The starting design was a 120-residue nanobody directed against a RanBP2-type domain-containing protein from Oleiagrimonas.

Target sequence: MTREPEIYCPACQWHPRGDSRWICARSKGGCGTRWNTFWTGGCCPGCGHHWETTQCLVCKKVSPHVDWYHFPPEEEAQREKAREVTA

Starting nanobody: QVQLQESGGGLVQPGGSLRLSCAASGSSSYTISAGWYRQTPGNQRELVATIMYDGMTYYADSLKGRFTISRENAENTVYLQMNSLKPEDTAIYYCKYTDLDSIYRMYHYWGQGTQVTVSS

The two are predicted to dock like this:
């Protein structure tokens, strides 16, 4: 059994569109490829770099990529507890 | 640990068709997306097609509607139907699964690659 997550910015709740694009930033060791980071879970399709953070295209805040995925409330409470215990 | 089993590659004449499949087993995580990439010698890997958890699909513009990605939920298998094949489609094709577990750790699984050769 799995529930579908919802994808949105953890800071401002902006929901990415299908035509949203992020850049594999050359200044941070990337290759310049532009893609929707959620197609690949943050993995650049050009060079294979795994981006662990994602900048919101609206509010510009940088957050852990995994924080953009939001499961139903019961699972969100479990997620917060797991992070406190394993961190 | 996820294991990916790719099949369907081979040699085909221009204008022909192939259907690639990639079955995932051993996963206890949620699959966010699955897709296909291809690579030729001396070039970067190129995204071909991806299918998201909600059924949305995305394709590289260079394919011009010749390829179709689909997913069989019961067997956790993703397919790439390739029609009207051209010599420039010759490449190693890799499937990729992106999974997220219950404590929000993300995993990237790659297939070993299957050769597709289009030549007369």
């Amino acid at each position: 059994m799995t529930r579908e997550p919802e994808i949105y910015c953890p800071a401002c709740q902006w929901h990415p569109r299908g035509d949203s694009r992020w850049i594999c930033a050359r200044s941070k060791g990337g290759c310049g490829t532009r893609w929707n980071t959620f197609w690949t879970g943050g993995c650049c399709p050009g060079c294979g770099h795994h981006w662990e953070t994602t900048q919101c295209l609206v509010c510009k805040k940088v957050s852990p990529h995994v924080d953009w995925y939001h499961f139903p409330p019961e699972e969100e409470a479990q997620r917060e507890k797991a992070r406190e215990v394993t961190a | 640990q996820v294991q990916l089993q790719e099949s369907g590659g081979g040699l085909v004449q221009p204008g022909g068709s192939l259907r690639l499949s990639c079955a995932a087993s051993g996963s206890s995580s949620y699959t966010i997306s699955a897709g296909w990439y291809r690579q030729t010698p001396g070039n970067q890997r190129e995204l071909v097609a991806t299918i998201m958890y909600d059924g949305m699909t995305y394709y590289a513009d260079s394919l011009k509607g010749r390829f179709t990605i689909s997913r069989e939920n019961a067997e956790n298998t993703v397919y790439l139907q390739m029609n009207s094949l051209k010599p420039e489609d010759t490449a190693i094709y890799y499937c990729k699964y992106t999974d997220l577990d219950s404590i929000y750790r993300m995993y990237h699984y790659w297939g070993q690659g299957t050769q597709v050769t289009v030549s007369s």

All structures and binding outcomes here came from computational prediction, not from measurement. Residues are numbered sequentially along each chain, without an antibody scheme.

Let us begin with how the nanobody sat. Its CDR1 touched the target's N-terminal stretch, Y69 and F71, while CDR2 gathered around the target's W39 and reached E4, P5 and I7. CDR3 ran from the target's T40 and G41 across V66, Y69 and F71, and framework residues met the target's P45 and G46. This design served as the current lead at the outset.

## Variant 1: T31I and Y53F

In the binder's CDR1, T31 had no lasting contact. In CDR2, Y53 lay against the target's E4, P5 and I7 and hydrogen-bonded to the P5 backbone.

The pair was predicted to improve binding and became the current lead. I31 also stayed clear of the target, while F53 kept all three neighbours without the hydrogen bond. The ring apparently mattered more than its hydroxyl, though either change could explain the gain.

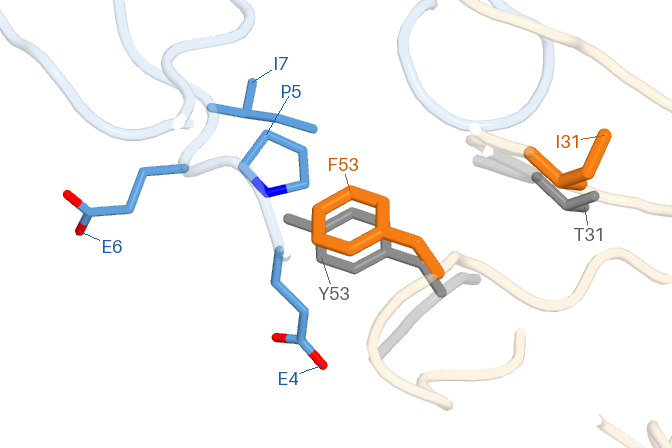
Y53F and T31I with the target's E4, P5, E6 and I7, showing old side chains in gray, new ones in orange and target residues in blue. In every panel, a dashed line is a polar contact in that particular model; the text counts only contacts that most of the models share.

## Variant 2: Y30W and I103R

The binder's Y30 rested on the target's P5 and F71, and I103, in CDR3, touched the target's A82, R83 and T86.

Computed binding went down. W30 added the target's R3 and E4, but R103 kept only T86. A positive charge near the target's R83 may have been unwelcome, or the larger ring may have fitted less well.

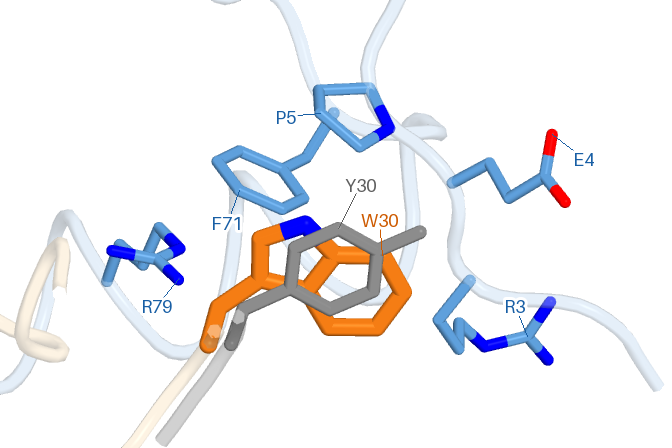
Y30W beside the target's R3, E4, P5, F71 and R79.

## Variant 3: S33D and M52I

The binder's S33 hydrogen-bonded to the backbone of the target's W39, and M52 lay against the target's F38 and W39.

Predicted affinity increased, and both changes were carried forward. D33 touched the target's W39 and T40 and bonded to the G41 backbone, while I52 kept only W39. A carboxylate is a good acceptor for a backbone NH, which may have helped, but neither change was tried alone.

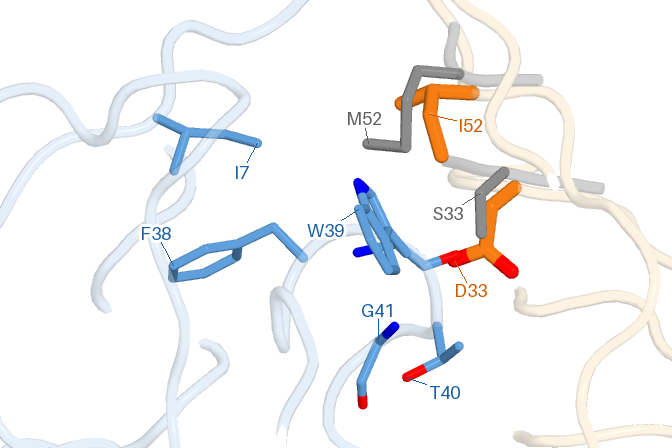
S33D and M52I with the target's I7, F38, W39, T40 and G41.

## Variant 4: I32L and I52M

The binder's I32 touched the target's Y69, and I52 touched the target's W39.

Predicted affinity was essentially unchanged, so the current lead stayed. L32 still met Y69, and M52 regained the target's F38. Both positions seemed to accept either hydrophobic residue, which hints that S33D drove the previous gain.

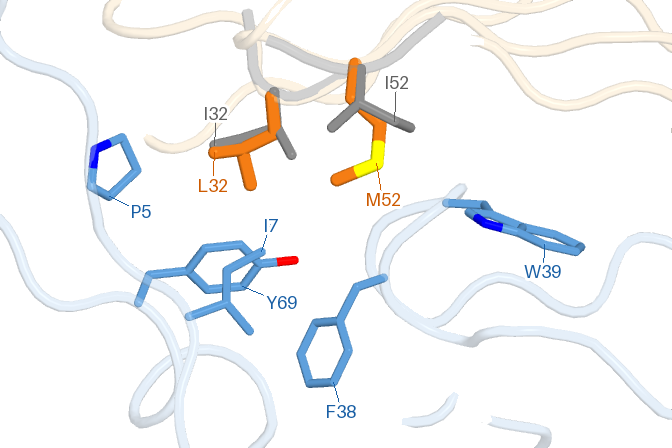
I52M and I32L with the target's F38, W39 and Y69.

## Variant 5: I32L, Y58V and L100I

The binder's I32 touched the target's Y69, Y58 leaned on the target's W39, and L100 sat against the target's V66, Y69 and F71.

Computed binding went up, making this the current lead. All three replacements kept the same partners. Elsewhere, the binder's W110 reached the target's C43, while its D33 and T50 lost their hydrogen bonds to the target's backbone. Compact, branched side chains may have fitted the aromatic surfaces better, but the contacts do not clearly explain the gain.

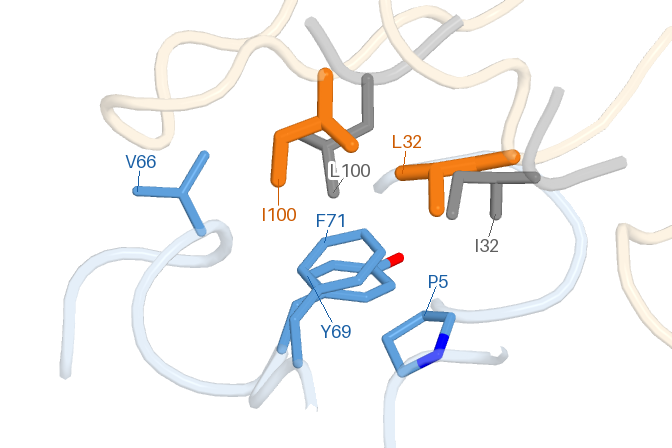
L100I and I32L with the target's P5, V66, Y69 and F71.

## Variant 6: I52K and I100V

The binder's I52 rested on the target's W39, and I100 on the target's V66, Y69 and F71.

Predicted affinity was far lower. K52 left W39 and hydrogen-bonded to the target's F38 backbone, while V100 lost all three partners and merely grazed the target's R79. A charge at one hydrophobic patch and a shorter side chain at the other probably loosened the fit, in unknown proportions.

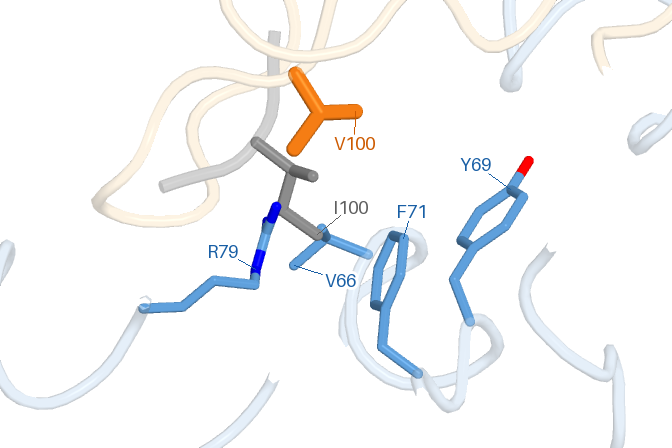
I100V with the target's V66, Y69, F71 and R79.

## Variant 7: A34E, T98A and M106L

The binder's A34 had no persistent contact, and T98 only brushed the target's T40 and G41. M106 stretched across the target's G41, H65, V66 and Y69.

Together they were predicted to impair binding, and were set aside. E34 made no lasting contact, A98 remained marginal, and L106 lost H65 and Y69. Either leucine's shorter reach or the new charge could have been responsible.

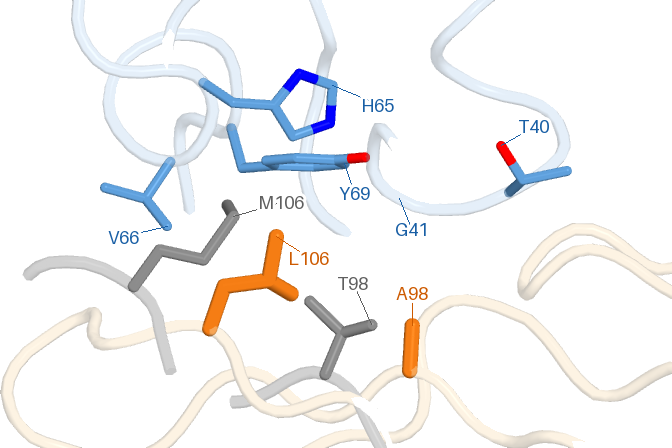
M106L and T98A with the target's T40, G41, H65, V66 and Y69.

## Variant 8: T57E and Y107N

Neither the binder's T57, in CDR2, nor its Y107, in CDR3, engaged the target consistently.

Computed binding held about level. E57 and N107 also stayed off the target, which probably explains why such different chemistry was tolerated.

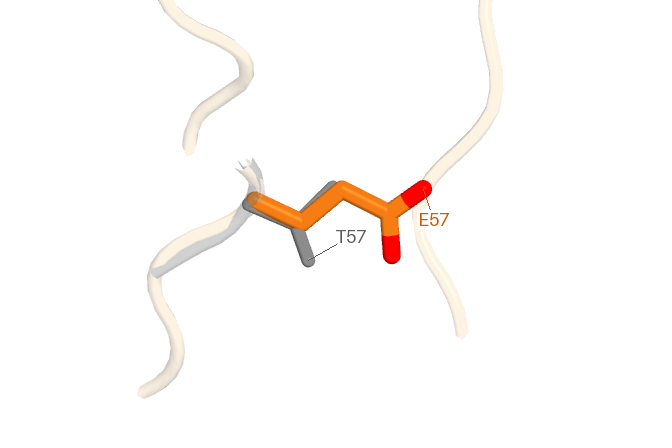
T57E, with the old binder laid onto the new pose and no target residue near enough to draw.

## Variant 9: D54T, T98A and M106L

The binder's D54 skimmed the target's E4, and T98 skimmed the target's T40 and G41. M106 lay along the target's G41, H65, V66 and Y69.

Predicted affinity stayed about the same. T54 and A98 remained peripheral, and L106 again lost H65 and Y69. That cast suspicion on A34E in variant 7, unless removing an acid near the target's E4 had offset a loss here.

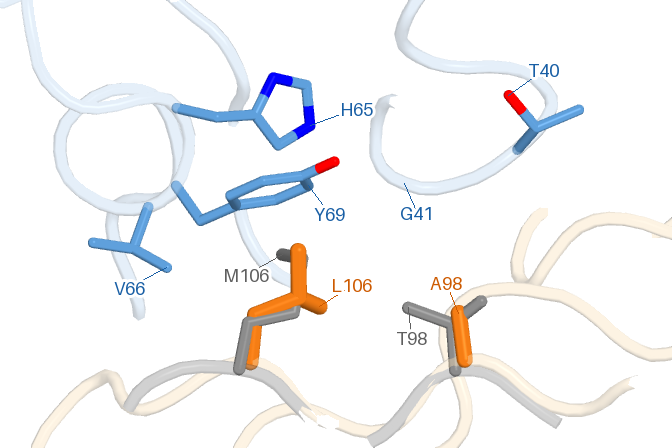
M106L and T98A beside the target's T40, G41, H65, V66 and Y69.

## Variant 10: I52P and V58I

The binder's I52 and V58 both touched the target's W39.

Computed binding fell steeply, and no reliable placement emerged from which to read contacts. Proline restricts the backbone and removes an NH, so it may have distorted CDR2. The milder V58I cannot be cleared, however.

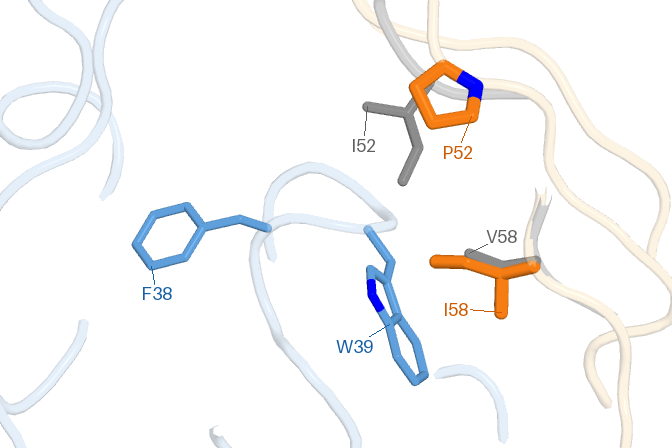
V58I and I52P laid onto the earlier design's pose, with the target's F38 and W39.

## Variant 11: L32F, S102L and Y104D

The binder's L32 touched the target's Y69, and S102 had no regular partner. Y104 lay against the target's Y69 and F71, hydrogen-bonding to the F71 backbone and to E76.

Predicted affinity decreased sharply. F32 added the target's F71, and L102 reached R79 and A82. D104 touched the target's V66 and formed salt bridges with R79 and R83, but lost all of the tyrosine's contacts. Exposed salt bridges often bring little, and these probably could not replace a well-seated ring, although the other changes may have contributed.

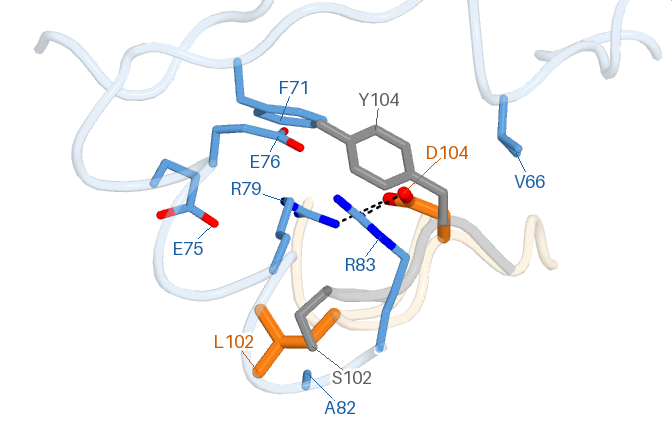
Y104D and S102L with the target's V66, F71, E76, R79, A82 and R83.

## Variant 12: D54T and T98A

The binder's D54 lay at the edge of the target's E4, and T98 at the edge of the target's T40 and G41.

Computed binding hardly moved. Both replacements stayed on the margins. The binder's K96 lost its bond to the target's T40 backbone while its H108 gained one to the target's G41 backbone, suggesting that these bonds could be exchanged cheaply.

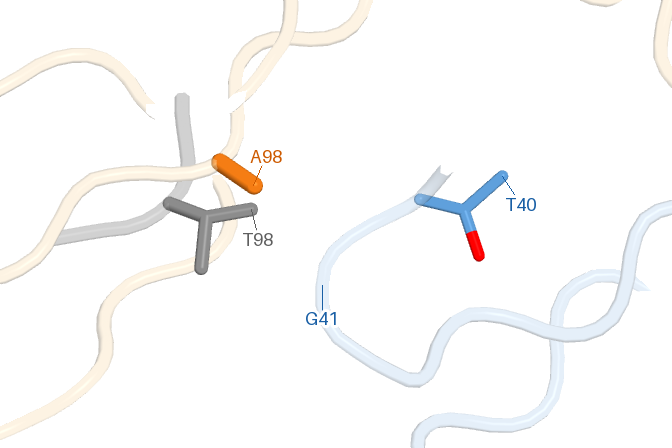
T98A next to the target's T40 and G41.

## Variant 13: T98A and M106L

The binder's T98 lightly touched the target's T40 and G41, while M106 spanned the target's G41, H65, V66 and Y69.

Predicted affinity was comparable to the current lead's, even though L106 kept only V66 and A98 stayed marginal. Variant 7 differed only by A34E, which singled out that change as the cause of its predicted loss. With no direct contact to blame, the glutamate perhaps disturbed the nanobody's own structure.

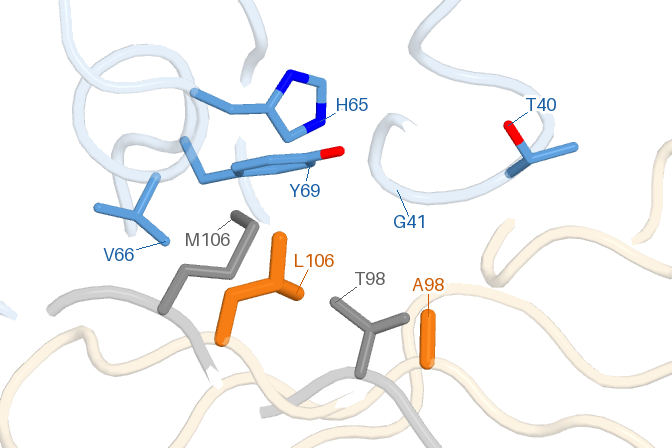
M106L and T98A near the target's T40, G41, H65, V66 and Y69.

## Variant 14: D54T and Y107N

The binder's D54 grazed the target's E4, and Y107 had no lasting partner.

The pair was predicted to leave binding much as it was. T54 still grazed E4, and N107 stayed clear. Once again, removing the acid brought no evident benefit, so any repulsion from E4 was probably weak.

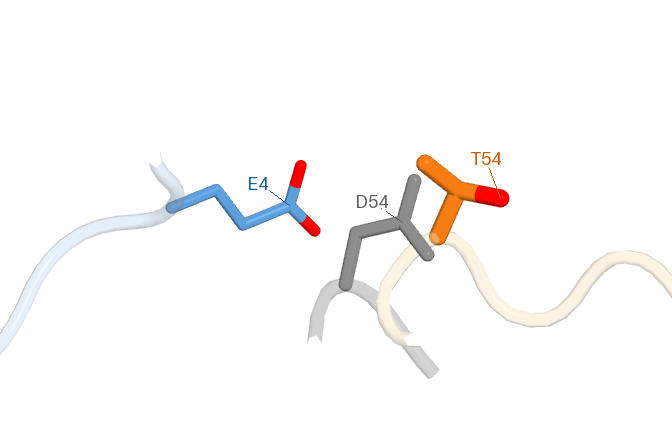
D54T beside the target's E4.

## Variant 15: D54K, K96V and I100F

The binder's D54 brushed the target's E4. K96, in CDR3, bonded to the target's T40 backbone and lay against C43, while I100 met the target's V66, Y69 and F71.

Computed binding went down a long way. K54 only brushed E4 despite the opposite charge, V96 lost both contacts, and F100 kept all three. Losing the long, basic side chain at 96 is a plausible cause, though the bulk of F100 or the charge of K54 could also have mattered.

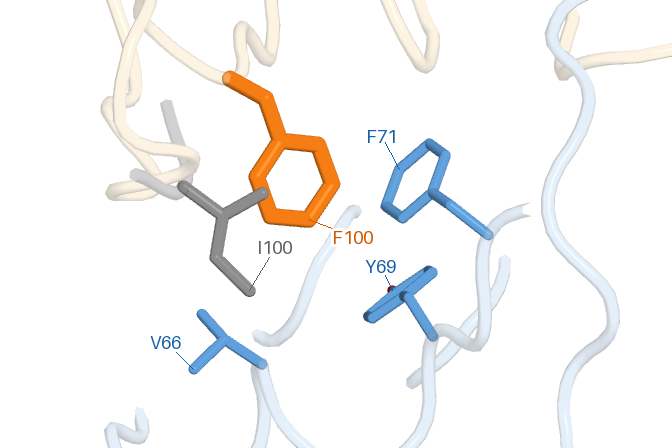
I100F with the target's V66, Y69 and F71.

## Variant 16: S29G and K96R

The binder's S29, in CDR1, made no sustained contact. K96 bonded to the target's T40 backbone and touched C43.

Predicted affinity showed no clear shift. G29 stayed off the target, while R96 touched T40 and C43 without the hydrogen bond. The binder's Y37 gained bonds to the backbone of the target's C43 and C44. Length and positive charge at 96 may therefore have mattered more than one particular bond.

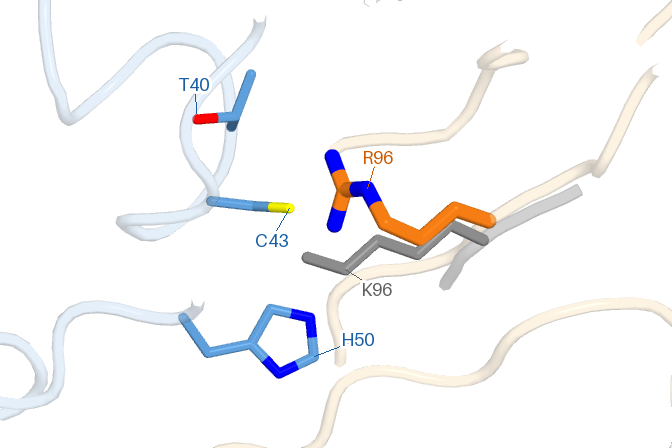
K96R with the target's T40, C43 and H50.

## Variant 17: Y30F and F53K

The binder's Y30 rested on the target's P5 and F71, and F53 covered the target's E4, P5 and I7.

Predicted affinity was lower, and the current lead stood. F30 kept its partners and added the target's T2 and E4. K53 retained only I7 and formed no salt bridge with E4. Losing the ring against P5 seems the likelier cause, though the changes were not separated.

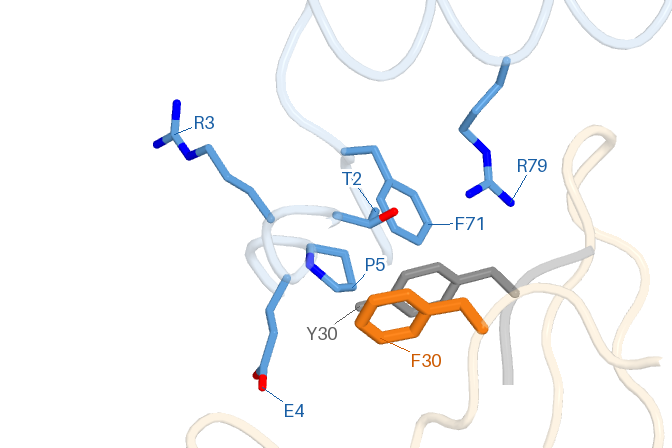
Y30F with the target's T2, R3, E4, P5, F71 and R79.

## The design that emerged

The best design was variant 5, carrying T31I, I32L, S33D, M52I, Y53F, Y58V and L100I. Its predicted affinity was far higher than that of the start, and its interface was modelled with confidence.

Final nanobody: QVQLQESGGGLVQPGGSLRLSCAASGSSSYILDAGWYRQTPGNQRELVATIIFDGMTVYADSLKGRFTISRENAENTVYLQMNSLKPEDTAIYYCKYTDIDSIYRMYHYWGQGTQVTVSS

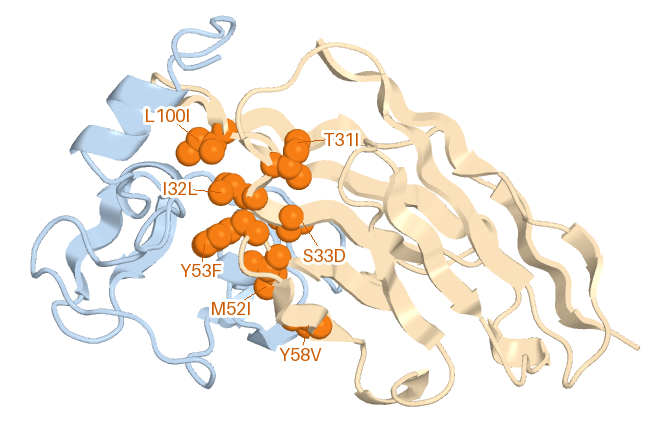
The whole final complex, with the target in pale blue, the binder in pale orange and side chains that differ from the start as orange spheres.

So what does this target want? The predictions favor hydrophobic cover for three patches. The target's W39 suited isoleucine or methionine at binder position 52, with valine at 58. The target's V66, Y69 and F71 suited a mid-sized aliphatic residue at 100 and tyrosine at 104, flanked by leucine or isoleucine at 32 and methionine or leucine at 106. The target's N-terminal stretch around P5 suited rings, with Y30 and F53 in the best design.

Between these patches, the predictions favor aspartate at binder position 33, beside the target's T40, and lysine or arginine at 96, reaching T40 and C43. The binder's framework residues Y37, Q44, R45, L47 and W110 held the target's cysteine-rich loop, but were never varied. Binder positions 29, 54, 57, 98 and 107 tolerated at least one substitution.

The predictions argue against glutamate at binder position 34. Less firmly, since these changes came with others, they disfavor proline at 52, valine at 96 or 100, and charged residues in place of the hydrophobic ones at 52, 53, 103 and 104.